# An antibody Fv against a putative restriction endonuclease domain

The target is a putative restriction endonuclease domain-containing protein from Gemmataceae.

Target sequence: MSTTATPKLMTAEEFLALPEDGVERWLIRGELREKRDTDMTRRNKPHSITEARLATRLGAWLATQPEPRGEVVCGEAGFILRRDPNTTAGVDVAVITAAQADQATDTTMIEGPPILIAEVLSPHDTQEEVADRVNEYLACGTPVVWVVSTYFRTVTVHRSGAAPVALDARDTLTGDPELPGFSCPVADLFR

Starting Fv, numbered sequentially along each chain: VH: EVQLVESGGGLVQPGGSLRLSCVASGLTGEPRPMSWVRQAPGKGLEWVSAIGRRGISTYYSDSVKGRFTISRDSSMNTLYLQMDSLRVEDTAVYFCARDSPLSRPRRRLRGLVLEYWGQGTLVTVSS VL: QSVVTQPPSVSAAPGQKVTISCSGGSFNIGVSDVSWYQQLPGTAPKLLIYDNSERPSGIPDRFSGSKSGTSATLDITGLQTGDEADYYCGTWDYRLSAYVFGGGTKLTVL

Predicted complex (target, then binder):
Amino acid sequence: MSTTATPKLMTAEEFLALPEDGVERWLIRGELREKRDTDMTRRNKPHSITEARLATRLGAWLATQPEPRGEVVCGEAGFILRRDPNTTAGVDVAVITAAQADQATDTTMIEGPPILIAEVLSPHDTQEEVADRVNEYLACGTPVVWVVSTYFRTVTVHRSGAAPVALDARDTLTGDPELPGFSCPVADLFR
Amino acid sequence: EVQLVESGGGLVQPGGSLRLSCVASGLTGEPRPMSWVRQAPGKGLEWVSAIGRRGISTYYSDSVKGRFTISRDSSMNTLYLQMDSLRVEDTAVYFCARDSPLSRPRRRLRGLVLEYWGQGTLVTVSS
Amino acid sequence: QSVVTQPPSVSAAPGQKVTISCSGGSFNIGVSDVSWYQQLPGTAPKLLIYDNSERPSGIPDRFSGSKSGTSATLDITGLQTGDEADYYCGTWDYRLSAYVFGGGTKLTVL
Repeated sequence: MSTTATPKLMTAEEFLALPEDGVERWLIRGELREKRDTDMTRRNKPHSITEARLATRLGAWLATQPEPRGEVVCGEAGFILRRDPNTTAGVDVAVITAAQADQATDTTMIEGPPILIAEVLSPHDTQEEVADRVNEYLACGTPVVWVVSTYFRTVTVHRSGAAPVALDARDTLTGDPELPGFSCPVADLFR
Repeated sequence: EVQLVESGGGLVQPGGSLRLSCVASGLTGEPRPMSWVRQAPGKGLEWVSAIGRRGISTYYSDSVKGRFTISRDSSMNTLYLQMDSLRVEDTAVYFCARDSPLSRPRRRLRGLVLEYWGQGTLVTVSS
Repeated sequence: QSVVTQPPSVSAAPGQKVTISCSGGSFNIGVSDVSWYQQLPGTAPKLLIYDNSERPSGIPDRFSGSKSGTSATLDITGLQTGDEADYYCGTWDYRLSAYVFGGGTKLTVL
């Protein structure tokens, strides 16, 4: 079989104009990606519990921050992470700035990279897919990405230009410098 | 019923400053984004600036960036435009406008809909 | 030189139909909803059409809007002398992060 022709790069505007037909779609550096309904599964119980615990801890921390405050977003929150080339994402948990939360246009997508992305792994995530997402999030300007494994009960902290730092039940997850004063024992996410 | 009333217009020399206000009354529901729109004598409408419902995100046309500052008070019922380094070409009637909750099916790229308008306040920049 | 363009004027007799065009690009009309505004002489603008084709309460159905591609149109049927006004299209431009108006169209009822 011959390879497909060079992919046509899609703008964020063209992507957002696509019909809402139940197909999950996103852009990676302008290339359209799709996930069919037959490839989708419900999130499992550990994923849902862990995501909720993390969002709660971030929310409590955020409530202690000086105004204007940002927001915690979750549940496949939609982002336009970067334009030219365009990358979009739906993420499990993120922290956004007050300015991002206060966008004047009434859209479903949040403009720009969040301060933090936290991805809670599911059984269907491959290591390659997760690595590609993390690398793209960092390349788009998110300063820190947390990868949460419910299977291994770990949190791996990723920053551009640094080796990932793996944390387990004996460790404490901290947010400095990006989330000043955030602190959460890793064990608390998995009880 | 919603009313928007602008004030603070007047005569000012080039390089001067002026502060416009827009007081909203009759509002119900959540705060909405607000805009300033200007119209030079005999010319069309020009959007100047907008501010988010919480007063945090601000947007400016290129023609006014760095010279004008939009803000709103803590009640979110009063909109301001601080105009510095005024030029002759800033001469216009300045309207206050409020974004609409009228939009029916949510769209990904709705933008702004300027539903309510004040009657405007005249700014004249002349030596 | 407006990012969004309109004809400067149109005219027709009472009872006739006029069509006012609004031409833009892929970062404004192509992806954003279009509104239309009526400005009667000496008055503030008034919202006439929103979300490409929707009428606010009190706007008669002889005013209608549509959008196709990067262009929008306003149709006025049953033209009345009270319709003599300036008409503006407006939309959000995502490249500029700014609201943009067309240059305006003066409607004369002859």

All structures and changes in binding described here are computed predictions, not measurements.

## CDR-H2 and CDR-L1

Trial 1 changes heavy-chain Ser57 to Ala. The serine hydrogen-bonds to the backbone of target Ala99, packs against target Asp102 and shares a backbone hydrogen bond with it. Predicted affinity increases, and the mutant becomes the template, the design on which further mutations are made.

Alanine keeps the Asp102 contacts and now packs against Ala99, so a methyl group seems to suit this helical surface better than a hydroxyl. New contacts elsewhere, including a salt bridge from heavy-chain Arg107 to target Glu20, may also contribute.

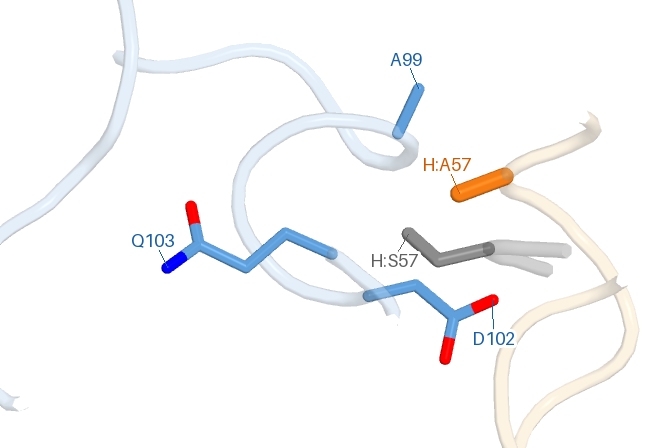
Heavy-chain Ser57 to Ala, with the old side chain in gray, the new one in orange and target Ala99, Asp102 and Gln103 in blue. In every panel, a dashed line is a polar contact in that particular model; the text goes by what most predictions agree on, which may be fewer bonds.

Trial 2 takes light-chain Val31 to Ala, at a position that only grazes target Thr11, Glu13 and Arg83. The result is a predicted gain, and the template takes the mutation. Alanine just brushes Arg83. Less hydrophobic bulk may suit this polar edge, but the contacts offer no clear explanation.

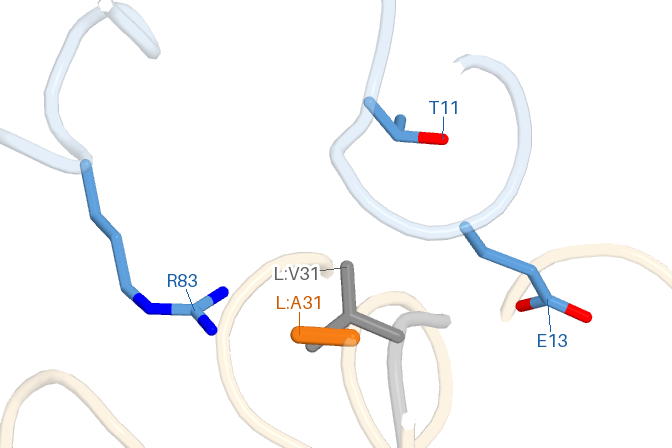
Light-chain Val31 to Ala, beside target Thr11, Glu13 and Arg83.

## CDR-H3 and the target loop around Asp106

Trial 3 changes heavy-chain Leu102 to Tyr. The leucine has no lasting contact with the target at this stage. Predicted affinity is essentially unchanged, so leucine stays. Tyrosine finds no steady partner either, which probably explains the indifference.

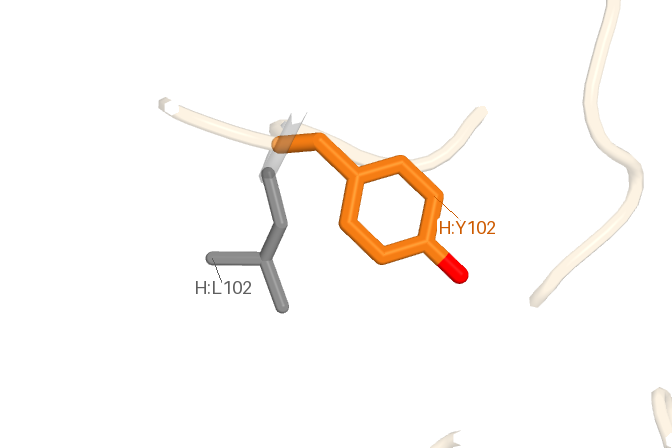
Heavy-chain Leu102 to Tyr, with no target residue near enough to draw.

Trial 4 combines heavy-chain Asp99 to Ala with heavy-chain Arg110 to Asn. The aspartate makes no steady target contact, while the arginine lies against target Asp106 and forms a salt bridge with it. The pair comes out ahead in the prediction, and both mutations enter the template.

Asn110 still packs against Asp106 without the salt bridge, the new alanine stays clear of the target, and heavy-chain Leu112 loses its contact with target Ala104. These contacts do not explain the gain. CDR-H3 may settle more favorably, but neither mutation can be credited alone.

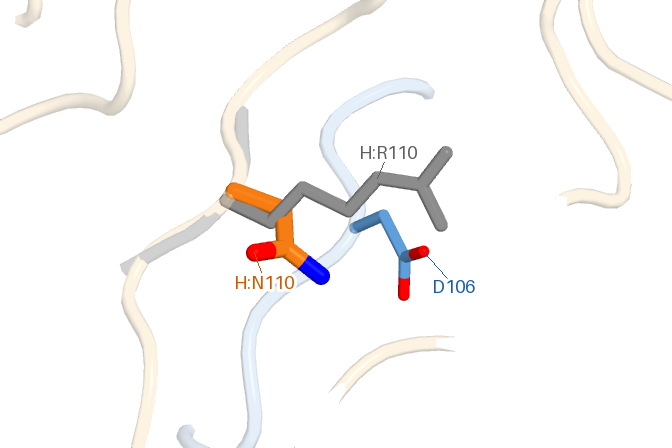
Heavy-chain Arg110 to Asn, next to target Asp106.

## The light-chain loops and their heavy-chain neighbors

Trial 5 pairs heavy-chain Tyr59 to Leu with light-chain Tyr94 to Asp. Tyr59 rests on target Ala104 and hydrogen-bonds to its backbone; Tyr94 packs against target Arg83, Thr105 and Glu111. By the model, this design is far less likely to bind, and the template stands.

Leucine still touches Ala104 but cannot make the hydrogen bond. The pose shifts, Asp94 lies near the like charge of target Glu13, and light-chain Lys67 loses its salt bridge to that glutamate. Repulsion and the loss of both aromatic rings could each contribute.

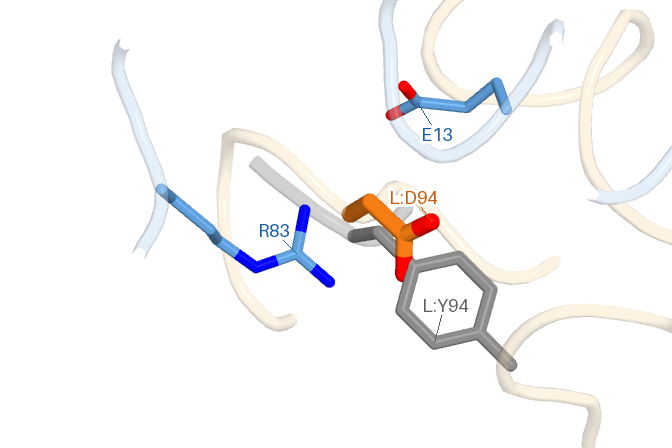
Light-chain Tyr94 to Asp near target Glu13 and Arg83, with the old binder laid onto the new pose.

Trial 6 changes heavy-chain Arg107 to Ser and light-chain Tyr94 to Arg. Arg107 packs and forms a salt bridge with target Glu20, and Tyr94 sits against target Arg83, Thr105 and Glu111. A large predicted loss follows, and neither mutation is kept.

Serine only skims target Leu16 and Glu20. Arg94 gains a salt bridge to Glu111 but presses against the positive Arg83. A patch carrying both charges may be awkward for either sign, although the lost Glu20 bridge could also account for the drop.

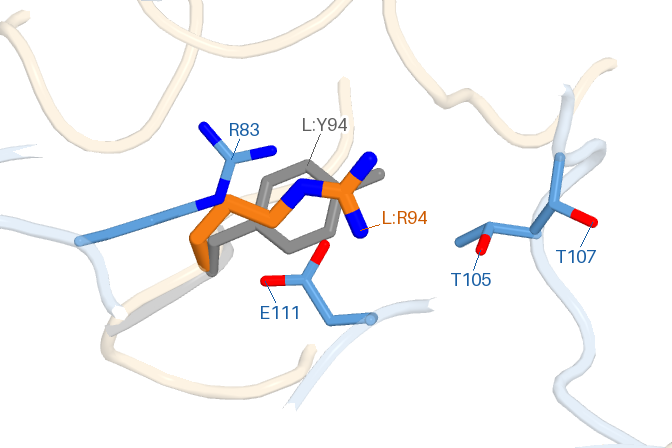
Light-chain Tyr94 to Arg, among target Arg83, Thr105, Thr107 and Glu111.

Trial 7 makes heavy-chain Gly111 to Ser together with light-chain Phe27 to Arg. The glycine hydrogen-bonds to target Asp106, backbone to backbone, and the phenylalanine lies against target Asp84. Predicted affinity increases, making this the new template.

Serine preserves the backbone bond, and Arg27 forms a salt bridge with Asp84, a more natural partnership than a phenyl ring against a carboxylate. Hydrogen bonds also appear from heavy-chain Arg108 to target Thr108, heavy-chain Asn110 to target Thr105, and light-chain Tyr94 to Asp84, while Asn110 leaves target Asp106 and Tyr94 leaves target Glu111. Charge pairing and a less flexible CDR-H3 may both help.

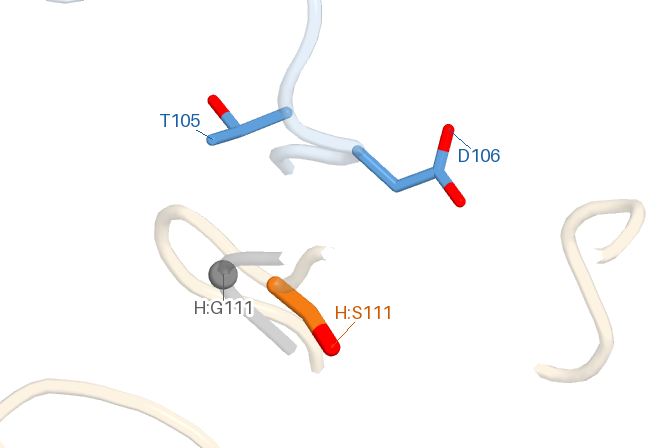
Heavy-chain Gly111 to Ser, alongside target Thr105 and Asp106.

Trial 8 changes light-chain Trp92 to Ser, replacing a ring that packs against target Thr105. The mutant comes out far behind in the prediction, so tryptophan stays. Serine hardly reaches Thr105. The hydrogen bonds from heavy-chain Arg108 to target Thr108 and heavy-chain Asn110 to Thr105 disappear, as does the bridge from light-chain Lys67 to target Glu13. The indole probably supports the surrounding interface as well as making its own contact.

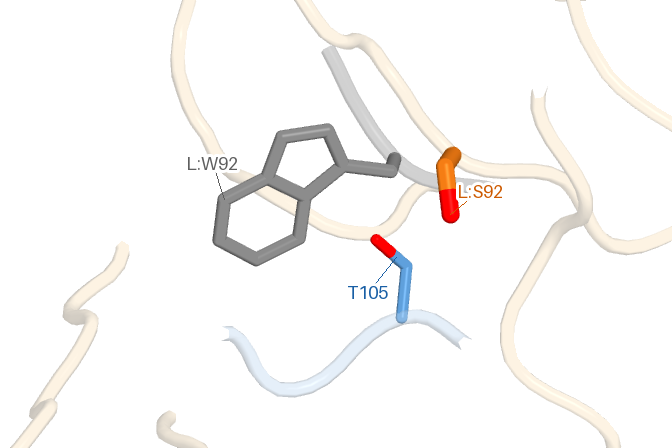
Light-chain Trp92 to Ser, facing target Thr105.

## Around the target stretch from Asp102 to Asp106

Trial 9 combines heavy-chain Ile51 to Thr with heavy-chain Asn110 to His. Ile51 is in marginal contact with target Ala104, and Asn110 packs against and hydrogen-bonds to target Thr105. The prediction is about level, and the template is retained.

Threonine remains marginal, while histidine keeps the Thr105 contacts and adds hydrogen bonds to target Arg83 and Glu111. These may merely repay the cost of displacing water, or the two mutations may offset each other.

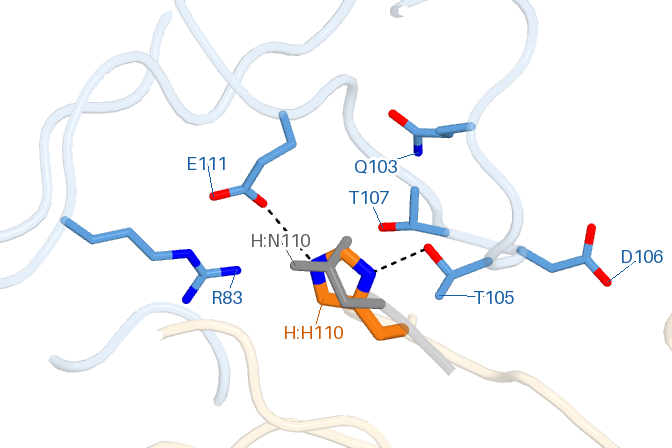
Heavy-chain Asn110 to His, with target Arg83, Thr105 and Glu111 among its neighbors.

Trial 10 changes heavy-chain Tyr59 to Lys and heavy-chain Ser111 to Leu. The tyrosine packs and hydrogen-bonds at target Ala104, and the serine holds the backbone bond to target Asp106. Predicted affinity decreases sharply, and both mutations are dropped.

Leu111 keeps the backbone bond, but Lys59 scarcely meets Ala104, and light-chain Tyr94 loses its hydrogen bond to target Asp84. Losing the tyrosine's ring and hydroxyl is the likelier cause, though leucine's bulk cannot be ruled out.

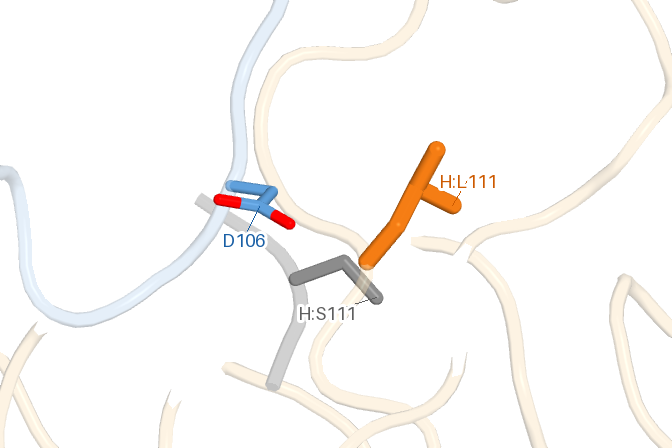
Heavy-chain Ser111 to Leu, beside target Asp106.

Trial 11 takes heavy-chain Arg54 to Leu. The arginine forms a salt bridge with target Glu71 and meets target Asp102 through packing and a backbone hydrogen bond. This is a predicted loss, and arginine stays. Leucine preserves the Asp102 contacts but not the bridge, which suggests that the positive charge matters on this acidic surface.

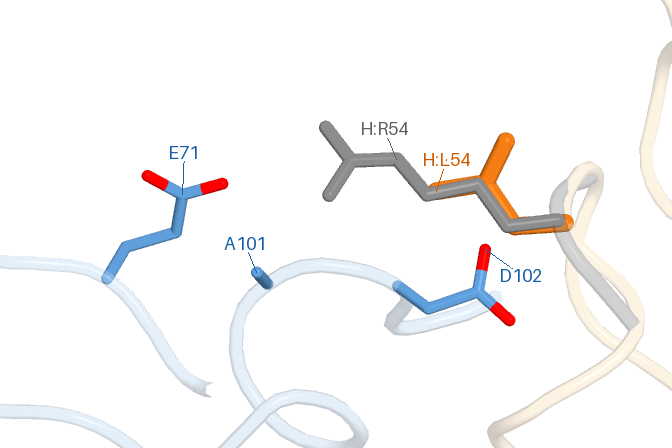
Heavy-chain Arg54 to Leu, near target Glu71, Ala101 and Asp102.

Trial 12 pairs heavy-chain Pro33 to Gly with light-chain Arg27 to Gln. The proline rests against target Ala104, and the arginine bridges to target Asp84. The model finds this design less likely to bind, leaving the template as it is.

Neither replacement keeps a steady target contact, and heavy-chain Arg32 loses a salt bridge to target Asp106. Glycine may loosen CDR-H1 while glutamine gives up the charge pairing; their shares cannot be separated.

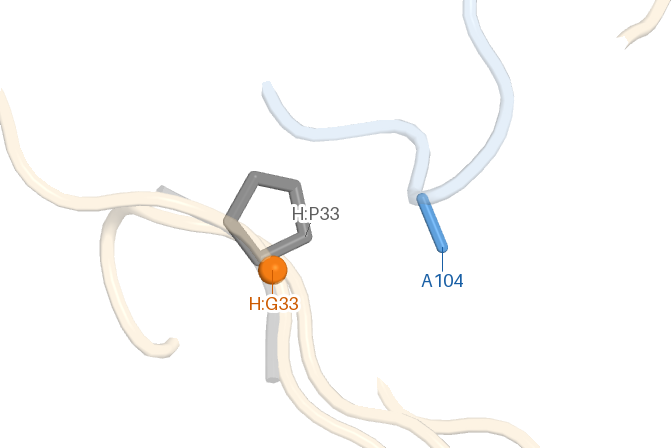
Heavy-chain Pro33 to Gly, opposite target Ala104.

Trial 13 changes heavy-chain Tyr59 to Trp and heavy-chain Asn110 to Tyr. The original residues pack and hydrogen-bond at target Ala104 and Thr105, respectively. The pair falls behind in the prediction and is not carried forward.

Tryptophan covers target Gln103 and Ala104 but lacks the backbone hydrogen bond, as did leucine and lysine. Tyr110 trades the Thr105 hydrogen bond for ones to target Arg83 and Glu111, and light-chain Tyr94 stops packing against target Asp84. Broader contact apparently does not make up for the original fit.

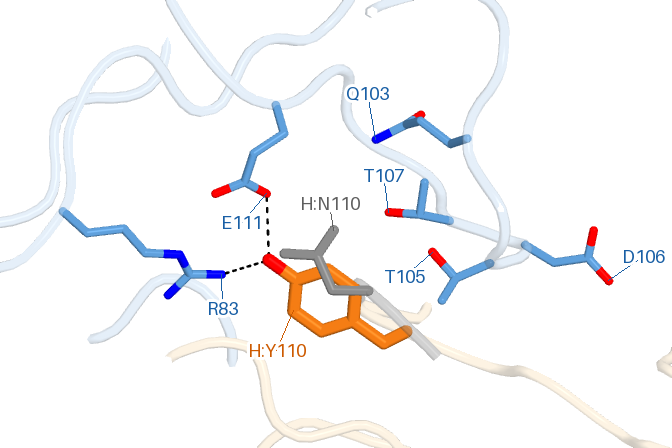
Heavy-chain Asn110 to Tyr, with target Arg83, Thr105 and Glu111 among the surrounding residues.

Trial 14 makes heavy-chain Ile51 to Gln and heavy-chain Gly55 to His. Ile51 brushes target Ala104, and Gly55 shares a backbone hydrogen bond with target Asp102. Predicted affinity decreases, so the template is unchanged.

Histidine keeps that bond and glutamine has no steady target contact, which explains little. The CDR-H2 turn may need glycine's backbone freedom, or glutamine may pack poorly beneath the loop.

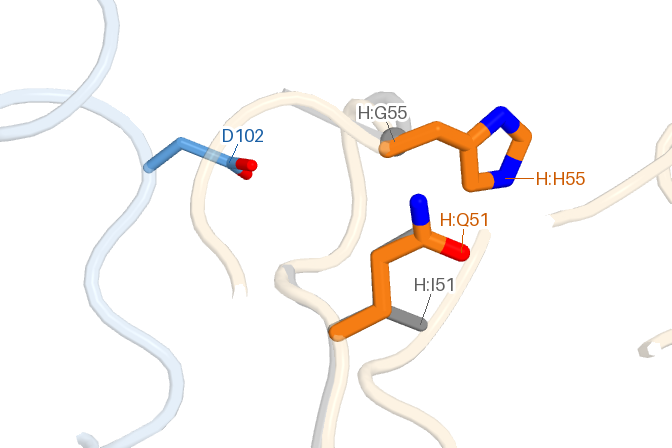
Heavy-chain Gly55 to His and Ile51 to Gln, shown with target Asp102.

Trial 15 combines heavy-chain Asn110 to Gln with light-chain Tyr94 to Ile. Asn110 packs and hydrogen-bonds at target Thr105; Tyr94 lies against target Arg83 and Asp84 and hydrogen-bonds to the latter. The outcome is a predicted loss, and neither mutation is adopted.

Glutamine keeps Thr105 and also reaches target Thr107 and Glu111, but isoleucine retains only Arg83. Heavy-chain Arg108 exchanges its backbone bond with target Thr108 for a salt bridge to target Glu20. Either that rearrangement or the missing tyrosine could be responsible.

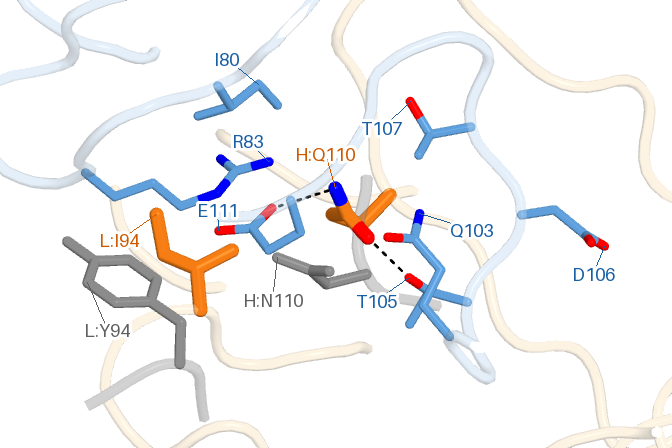
Heavy-chain Asn110 to Gln and light-chain Tyr94 to Ile, near target Arg83, Thr105, Thr107 and Glu111.

Trial 16 changes heavy-chain Pro33 to Asp, at the contact with target Ala104. By the model, the mutant is much less likely to bind, and proline stays.

Aspartate hydrogen-bonds to the backbone of target Thr105, but heavy-chain Arg32, Arg108 and Asn110 lose their polar links to target Asp106, Thr108 and Thr105, respectively. As with glycine, the loop probably misses proline's rigidity and packing, and a negative charge near Asp106 may add to the cost.

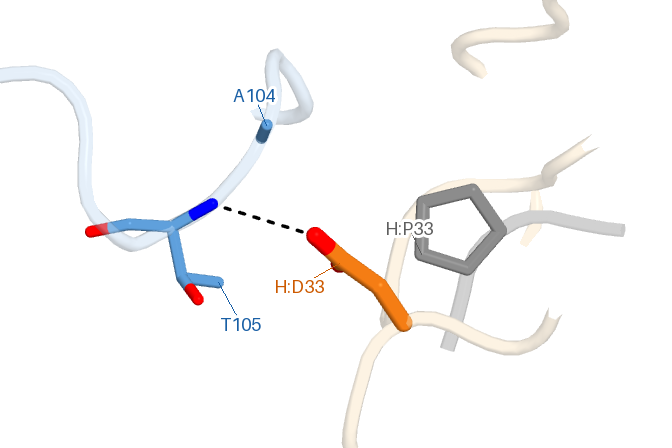
Heavy-chain Pro33 to Asp, next to target Ala104 and Thr105.

## The whole interface

The best design is the template from trial 7, carrying heavy-chain Ser57 to Ala, Asp99 to Ala, Arg110 to Asn and Gly111 to Ser, with light-chain Phe27 to Arg and Val31 to Ala. It comes out far ahead of the start in the prediction, and its modelled interface is confident.

Final sequence: VH: EVQLVESGGGLVQPGGSLRLSCVASGLTGEPRPMSWVRQAPGKGLEWVSAIGRRGIATYYSDSVKGRFTISRDSSMNTLYLQMDSLRVEDTAVYFCARASPLSRPRRRLNSLVLEYWGQGTLVTVSS VL: QSVVTQPPSVSAAPGQKVTISCSGGSRNIGASDVSWYQQLPGTAPKLLIYDNSERPSGIPDRFSGSKSGTSATLDITGLQTGDEADYYCGTWDYRLSAYVFGGGTKLTVL

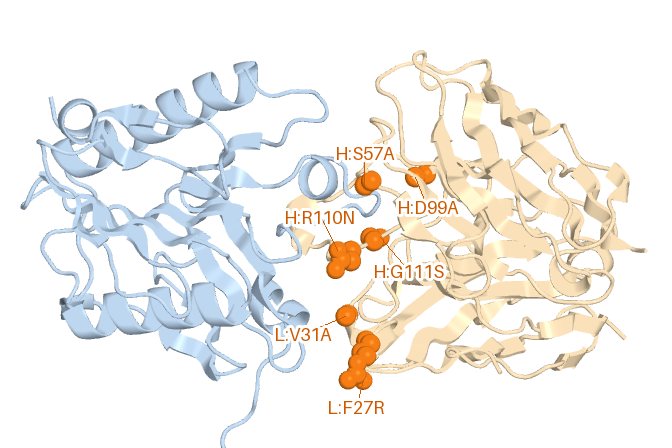
The final complex, with the target in pale blue, the binder in pale orange and side chains that differ from the start as orange spheres.

## What this target wants

The predictions favor a binder that follows the target from Asp102 to Thr108 with backbone hydrogen bonds and close packing. Heavy-chain residues 53 to 57 gather around target Asp102, with alanine preferred to serine at 57. Heavy-chain Pro33 and Tyr59 meet target Ala104, while light-chain Trp92 and heavy-chain Asn110 meet target Thr105. The clearest evidence, from single mutations, supports a rigid nonpolar ring at 33 and a large aromatic at 92. Tyrosines at heavy-chain 59 and light-chain 94 also appear favored for combining a ring with a hydrogen bond, though they were replaced only alongside other mutations.

Around this core, the predictions favor positive side chains facing acidic ones: heavy-chain Arg54 at target Glu71 and, less cleanly isolated, light-chain Arg27 at target Asp84. They favor a small residue at light-chain 31. They argue against an acid at heavy-chain 33, a small side chain at light-chain 92 and probably either charge at light-chain 94, and they show no benefit in enlarging heavy-chain 110 merely to collect more hydrogen bonds.